# Shaping an antibody against a LuxR family regulator

The surface this antibody covers is a patch of helices and connecting loops, with charged residues lying beside hydrophobic ones. It belongs to a LuxR family transcriptional regulator from an Isorropodon fossajaponicum symbiont.

Target sequence: MLFCVLLQSILFWHEIVINSRYTQDLQQDLQQANKDKKTYSKQIKIFKNELFKVLEIQFKEWSLSKSEQEVALLLLLKGLSLEEISQIRGTKEKTIRQQQASTIYQKSNLKGRHELSAYFAVKSLF

Starting antibody Fv: VH: QVQLQQSAAELARPGASVKMSCKASGYDFTRSRMHWIKQRPGQGLEWIGYILPLIDLAEYNQKFRDKTTLTADKSSSTAYMQLSSLTSEDSAVYYCARLGGYPSGLDYWGQGTLVTVSA VL: QAVVTQESALTTSPGETVTLTCRSSTGPVTEGNEPNWVQEKPDHLFTGLIGGTSDRFPGVPARFSGSLIGDKAALTITGAQTEDEAIYFCALVYDVDPVFGGGTKLTVL

In silico complex, binder last:
């Protein structure tokens, strides 16, 4: 029947138009999410640069060696356990704990990881 | 398996810059230091620096500090080294090498990227 | 400014034991220097052998061993094979900076 063919064509075309608009909306949403992600990445990069400047000045004042600075950064920025830091550095956990972490606390005159984090949390805010 | 695939050889003129890549697979790229090493023909190895992608920390041999920039893209597990202000002394093969966890040492190396600087 | 020194060349025969050494200009080599050994075969093929002074990386033949001997780090090949003909680099870490030796060319006749 001719009208049955016309009705099926109208319904099929309607489905194509709806799917095309849905696809376009998804593509626009993805583009916007990518733009937002890119903007936040730039802001995080700027913040990281300023944080590293503060840390570098303070590490210099504490006379930390390069290895002590890396351990201090890992203690501060990523909240890693001493075991995880040991694995990242390829150094035994005992060496990290007894020699490097203790030396950082001695040179900084701070009593441990909590005070180290609190010191920089206050300093970076002000 | 751990693999480090480096980018193709570069031909450059004096004063130009080149940026080479080292794509890592088979391990946690973000938690391992990636070292860069220079080898000139008939000469030994010179350490350039490393990057720790987890915190974007780069450390440089002072000889190369004004010459090189080390970066990493964690999403693609790729480390980059850019050489600037090229001279004939920069003509060399450049390697990336992973620092293994324990024991500490450069266990896996890329195949090298040849850089040729000629007028 | 640390200088790491290796023998420039050594010759051995198949089945013999040979020891390569690695010296630091700053004093005796210790485990704190994290001595490690790398093999370079023809066509710039680099493979890590030993890390942490004496620990073989996975897949490294048992004939390779690392140690501290006197003031130096050492790589010993017990029962050298013709395929061991290569250049061997040591690296010593000073703080975070590895310093490579000049490399030892091992010839196996």
């Amino acid at each position: 029947m001719l009208f049955c063919v016309l009705l099926q064509s109208i319904l099929f075309w309607h489905e194509i138009v709806i799917n095309s608009r849905y696809t376009q909306d998804l593509q626009q949403d993805l583009q916007q999410a990518n733009k937002d992600k890119k903007t936040y990445s730039k802001q995080i990069k700027i913040f990281k640069n300023e944080l590293f400047k503060v840390l570098e000045i303070q590490f210099k004042e504490w006379s930390l060696s390069k290895s002590e600075q890396e351990v201090a950064l890992l203690l501060l920025l990523k909240g890693l356990s001493l075991e995880e830091i040991s694995q990242i550095r390829g150094t035994k956990e005992k060496t990290i704990r007894q020699q490097q972490a203790s030396t950082i606390y001695q040179k900084s005159n701070l009593k441990g990881r909590h005070e180290l984090s609190a010191y920089f949390a206050v300093k970076s805010l002000f | 398996q751990v693999q480090l695939q480096q980018s193709a050889a570069e031909l450059a003129r004096p004063g130009a810059s080149v940026k080479m890549s080292c794509k890592a697979s088979g391990y946690d790229f973000t938690r391992s230091r990636m070292h860069w090493i220079k080898q000139r023909p008939g000469q030994g190895l010179e350490w350039i620096g490393y990057i720790l992608p987890l915190i974007d920390l780069a450390e440089y041999n002072q000889k190369f500090r004004d010459k090189t920039t080390l970066t990493a893209d964690k999403s693609s597990s790729t480390a980059y080294m850019q050489l600037s202000s090229l001279t004939s002394e920069d003509s060399a093969v450049y390697y990336c090498a992973r620092l293994g966890g324990y024991p500490s040492g450069l266990d896996y190396w890329g195949q090298g990227t040849l850089v040729t600087v000629s007028a | 400014q640390a200088v790491v020194t290796q023998e420039s060349a050594l010759t051995t025969s198949p089945g013999e034991t040979v020891t390569l050494t690695c010296r630091s200009s700053t004093g005796p080599v210790t485990e704190g220097n994290e001595p490690n050994w790398v093999q370079e075969k023809p066509d710039h093929l680099f493979t890590g052998l030993i890390g942490g002074t004496s620990d073989r990386f996975p897949g490294v033949p048992a004939r390779f061993s690392g140690s501290l001997i006197g003031d130096k780090a050492a790589l010993t090949i017990t029962g050298a094979q013709t395929e061991d003909e290569a250049i061997y680099f040591c690296a010593l870490v000073y703080d975070v900076d590895p310093v490579f030796g000049g490399g030892t060319k091992l010839t196996v006749l």

Antibody residues are marked HC (heavy chain) or LC (light chain) and numbered sequentially along each chain; unmarked residues are the target's. All structures and verdicts here come from computed predictions, with no affinities measured. Each design is built on, and compared with, the best so far, called the reference.

## Around the target's loops

What happens with HC G101L/LC E34L, where the glycine grazes Q87 and G90 and the glutamate grazes G90 and T91? The design is predicted to bind much more weakly. It has no reliable modelled position on the target, and the two mutations' effects cannot be separated.

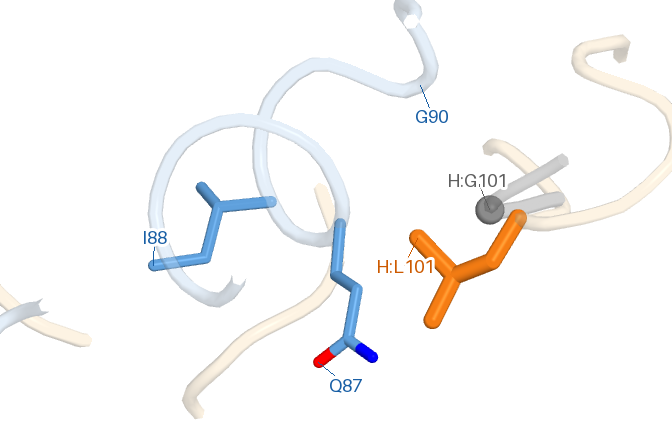
HC G101L near Q87, I88 and G90, with the old side chain gray, the new one orange and target residues blue. These views use one predicted model apiece and draw its polar contacts as dashes; the description keeps to bonds found in a majority of the models.

LC D95 rests against K66 and S67, hydrogen-bonding to both backbones and to the serine side chain. How does LC D95M fare? It is far inferior by the score. No dependable arrangement emerges, plausibly because methionine cannot replace the carboxylate's hydrogen bonds.

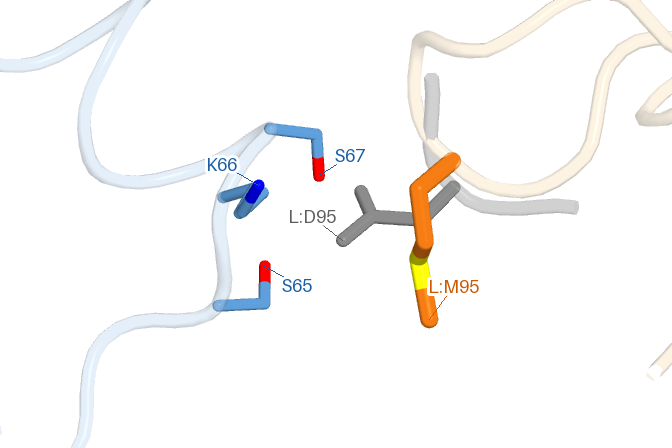
LC D95M beside S65, K66 and S67.

HC Y102, in CDR-H3, leans on K92. What does HC Y102W do? The score is essentially unchanged, so the reference stays. The larger ring spreads across G90, T91 and K92, but the broader contact brings no evident gain.

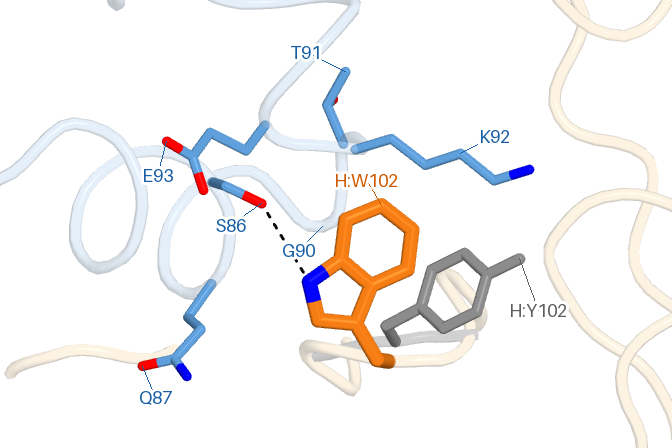
HC Y102W with G90, T91, K92 and their neighbours.

## Across the charged surface

What about HC D56S/G100L, replacing an aspartate salt-bridged to K48 and a glycine that skims G90? The pair is expected to hurt badly. The antibody's placement becomes uncertain; the lost charge, added bulk in CDR-H3, or both could be responsible.

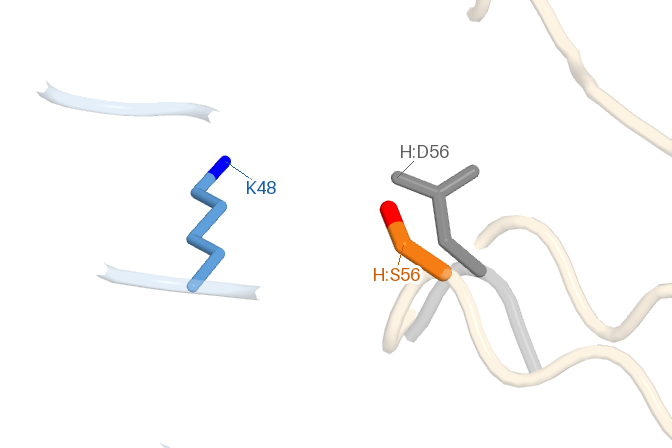
HC D56S near K48.

How does LC D95F do in place of the aspartate that hydrogen-bonds to K66 and S67? Predicted binding is much weaker, with no trustworthy complex. Like methionine, phenylalanine offers the backbone no good hydrogen-bond acceptor, suggesting that this spot needs polarity.

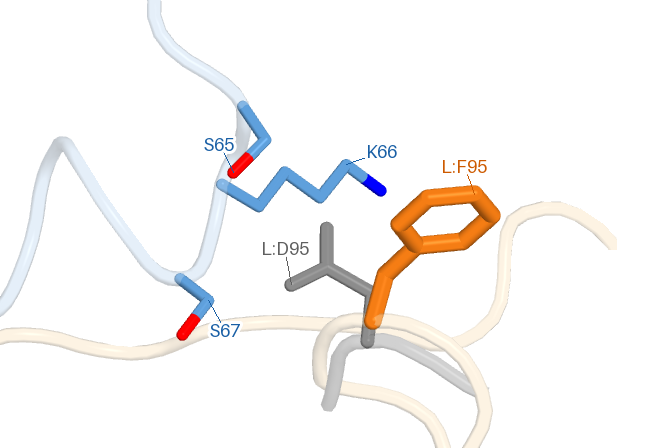
LC D95F beside S65, K66 and S67.

HC R31, in CDR-H1, forms a salt bridge with E84 and lies against I88. What follows from HC R31F? The design is inferior by the score, and its position is unresolved. A ring might cover I88, but it cannot pair with E84, which probably explains the drop.

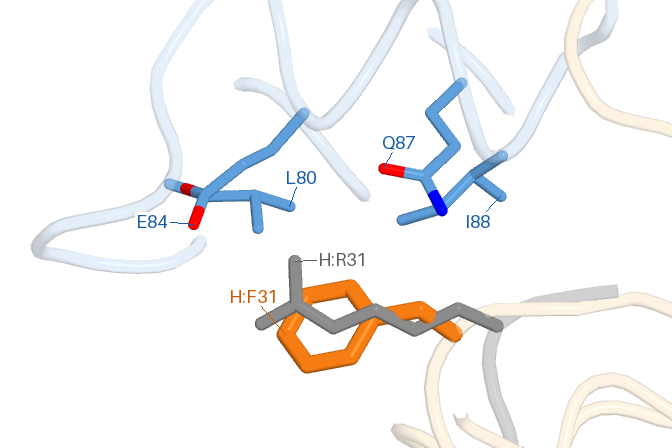
HC R31F among L80, E84, Q87 and I88.

Where does LC E34F/V96T lead, given that the glutamate brushes G90 and T91 while the valine sits against K66 and S67? To much weaker predicted binding. Without a credible model of the complex, neither the new ring nor the more polar threonine can be singled out.

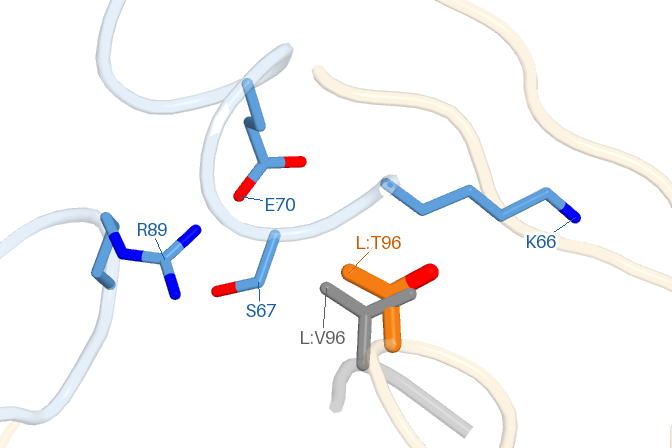
LC V96T near K66, S67, E70 and R89.

## CDR-H3 and its heavy-chain neighbours

HC L99 only grazes R89. What comes of HC L99I? It is predicted to bind more tightly and becomes the reference. The isoleucine makes no lasting target contact, but HC Y102 now also reaches G90 and T91, while HC R33 loses its salt bridge with E70. Branching nearer the backbone may reshape CDR-H3, making the benefit indirect.

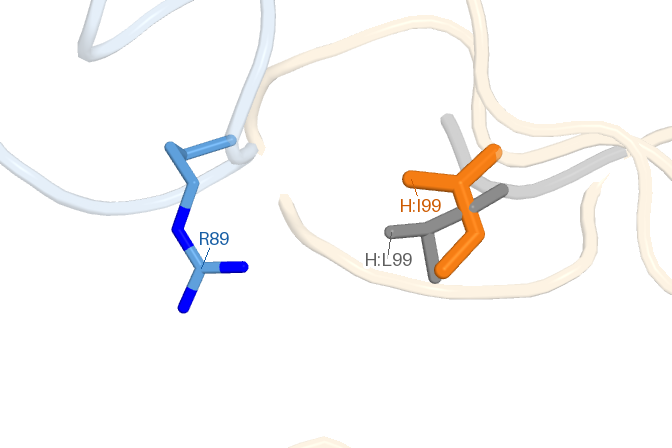
HC L99I near R89.

How does HC R31E fare, reversing the charge on the arginine that pairs with E84 and touches I88? It is expected to hurt. The glutamate keeps only faint contact with I88, and HC Y102 leaves T91, although HC R33 regains its bridge to E70. As with phenylalanine, losing the positive partner for E84 is the likely cost.

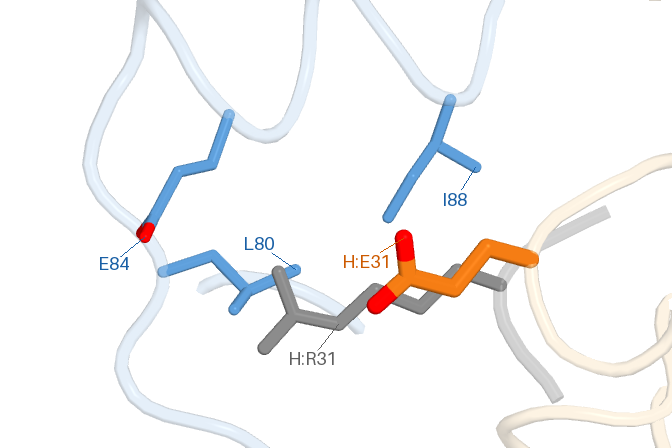
HC R31E with L80, E84 and I88.

In CDR-H2, HC Y50 hydrogen-bonds to E70 and HC L54 rests on L77. What does HC Y50L/L54D bring? A design far inferior by the score, with no settled position. Removing the hydroxyl and putting a charge beside a leucine could each be costly.

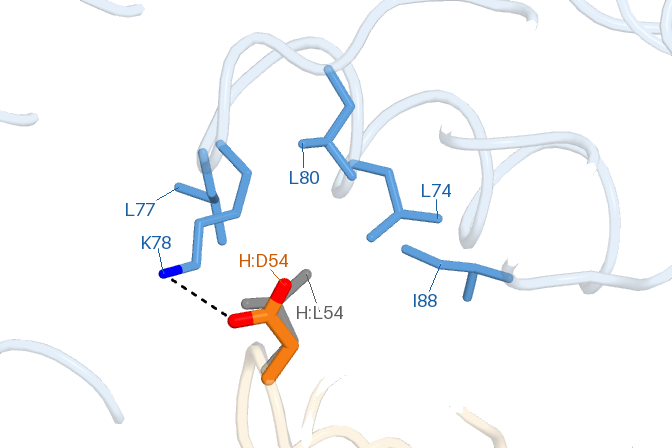
HC L54D near L74, L77, K78, L80 and I88.

And HC L57Y/Y102T, where the leucine touches E70 and L73 and the tyrosine covers G90, T91 and K92? Binding is predicted to weaken sharply. The new tyrosine retains only L73, the threonine has no consistent contact, and HC I55 leaves L74. Gains between HC R33 and E70 and between HC E59 and K66 apparently cannot offset the lost packing.

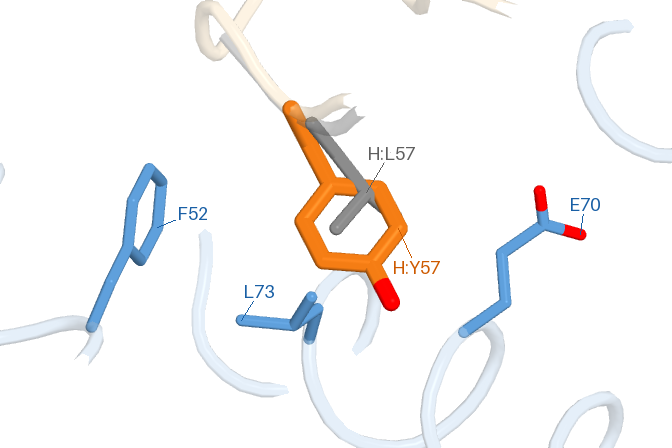
HC L57Y near F52, E70 and L73.

What does HC G101L do alone, at the glycine that skims Q87 and G90? It is expected to hurt greatly. Leucine merely brushes Q87, and neighbouring HC Y102 loses G90 and T91. The loop may need glycine's small size or backbone freedom to lie against the target.

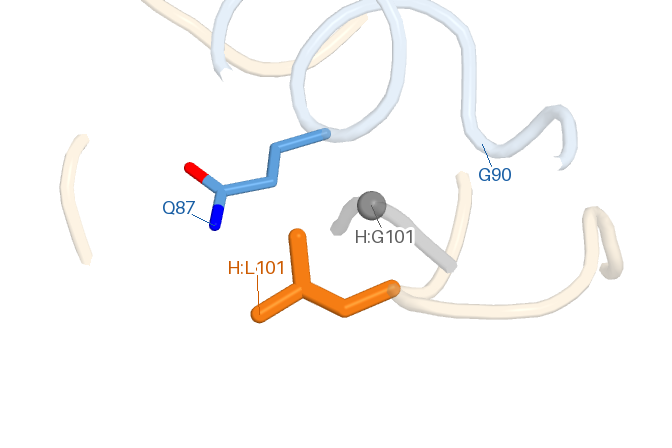
HC G101L beside Q87 and G90.

## The stretch from Q87 to K92, and K66

HC R33 hydrogen-bonds to the backbone of R89 but sits near its positive charge, while LC E34 grazes T91. How does HC R33Y/LC E34Y turn out? It is superior by the score and becomes the reference. HC Y33 hydrogen-bonds to E70 and R89 and lies against I88 and R89, and LC Y34 settles on T91. Elsewhere, HC E59 gains contact with K66, HC I55 leaves L74, and LC D95 loses its bond to the S67 side chain. Relieved repulsion and added packing may both contribute, though neither mutation is tested alone.

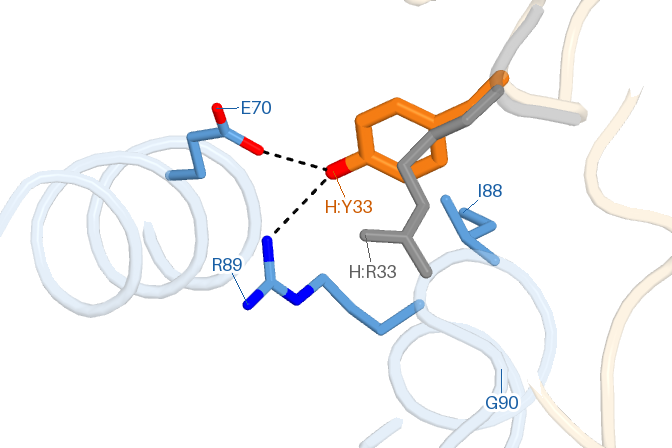
HC R33Y among E70, I88, R89 and G90.

HC E59 touches K66 and forms a salt bridge with it; HC S104 lies against G90, hydrogen-bonded backbone to backbone. What is the effect of HC E59Y/S104L? Tighter binding is predicted, and both mutations carry forward. Tyrosine rests on K66 without the salt bridge, leucine preserves both interactions with G90, and HC D56 loses a bridge to K45. Larger nonpolar surfaces might help, but the contacts do not explain the gain.

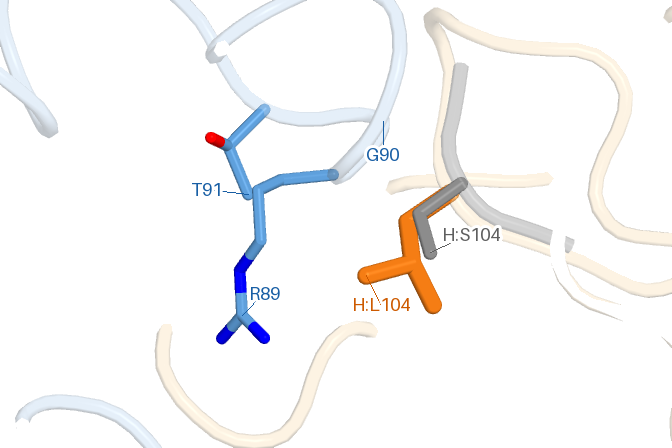
HC S104L beside R89, G90 and T91.

What of HC G101Q/LC D95Y, changing the glycine near Q87 and G90 and the aspartate bonded to the K66 and S67 backbone? The design is far inferior by the score and cannot be placed reliably. Either mutation could be responsible, since bulkier residues have already been unfavorable at each position.

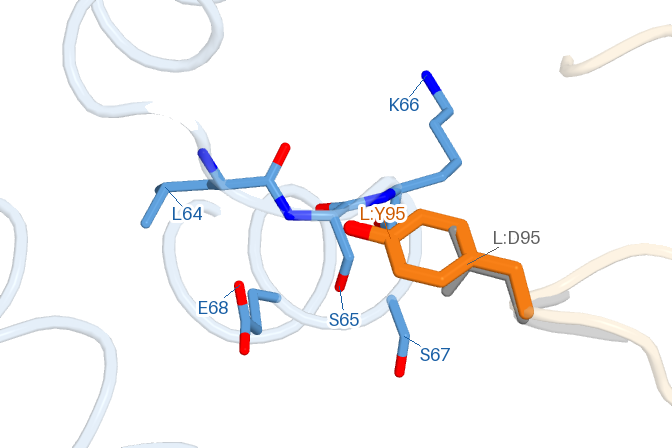
LC D95Y laid onto the earlier design's pose, near S65, K66 and S67.

HC Y59 leans on K66, and HC G101 still skims Q87 and G90. How does HC Y59F/G101R compare? It is predicted to bind far more weakly. Phenylalanine touches K66 and E70, arginine hydrogen-bonds to the Q87 backbone and meets G90, and LC D97 pairs with K66. However, HC Y33 loses packing against R89, HC L54 against L77, and HC I55 against L73. The new contacts may come at the cost of the wider fit.

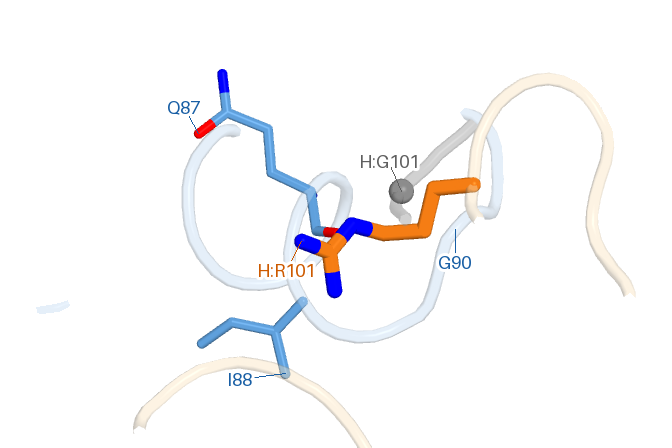
HC G101R near Q87, I88 and G90.

What happens when HC G101N puts a modest polar side chain at that same light contact with Q87 and G90? This is expected to hurt. Asparagine rests on Q87 and LC D95 gains a hydrogen bond to S65, but HC Y102 and HC L104 lose packing against G90, and HC I55 leaves L77. Again, a side chain here seems to disturb how the loop sits.

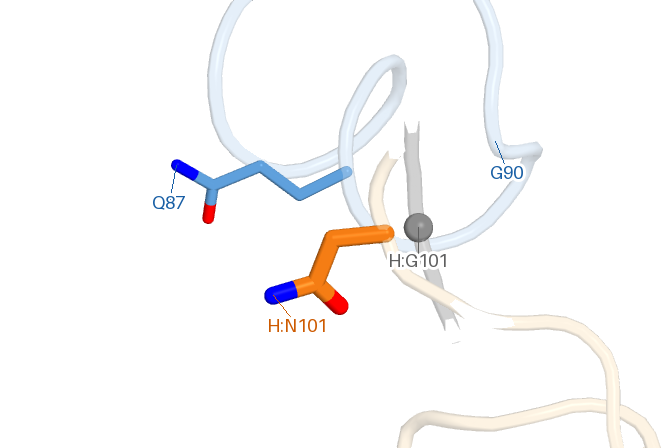
HC G101N beside Q87 and G90.

## What this target asks of a binder

The best design overall carries HC R33Y/E59Y/L99I/S104L and LC E34Y. It is far superior to the start by the score, although its predicted interface is only moderately confident.

Final sequences: VH: QVQLQQSAAELARPGASVKMSCKASGYDFTRSYMHWIKQRPGQGLEWIGYILPLIDLAYYNQKFRDKTTLTADKSSSTAYMQLSSLTSEDSAVYYCARIGGYPLGLDYWGQGTLVTVSA VL: QAVVTQESALTTSPGETVTLTCRSSTGPVTEGNYPNWVQEKPDHLFTGLIGGTSDRFPGVPARFSGSLIGDKAALTITGAQTEDEAIYFCALVYDVDPVFGGGTKLTVL

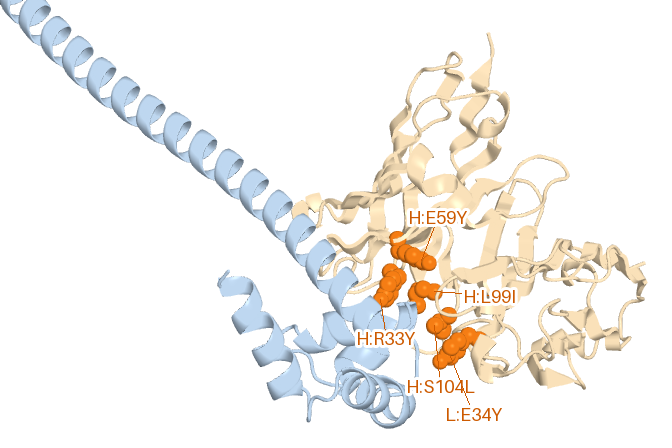
The final complex, with the target pale blue, the binder pale orange and side chains that differ from the start as orange spheres.

The predictions favor polar partners at particular spots: arginine at HC 31 for E84, and aspartate at LC 95 for the K66 and S67 backbone. Tyrosines at HC 33 and HC 50 supply hydrogen bonds to E70, while hydrophobic HC L52, HC L54, HC I55 and HC L57 together cover I88, L77 and L73.

Along G90 to K92, the favored CDR-H3 has isoleucine at HC 99, glycine at HC 101 and an aromatic ring at HC 102. Leucine at HC 104 and tyrosines at HC 33, HC 59 and LC 34 also belong to the best design, though they are supported only as parts of paired mutations.

The predictions argue against adding a side chain at HC 101, removing the positive charge at HC 31, or putting bulky, largely nonpolar residues at LC 95. A new contact is worth little if the surrounding packing is lost.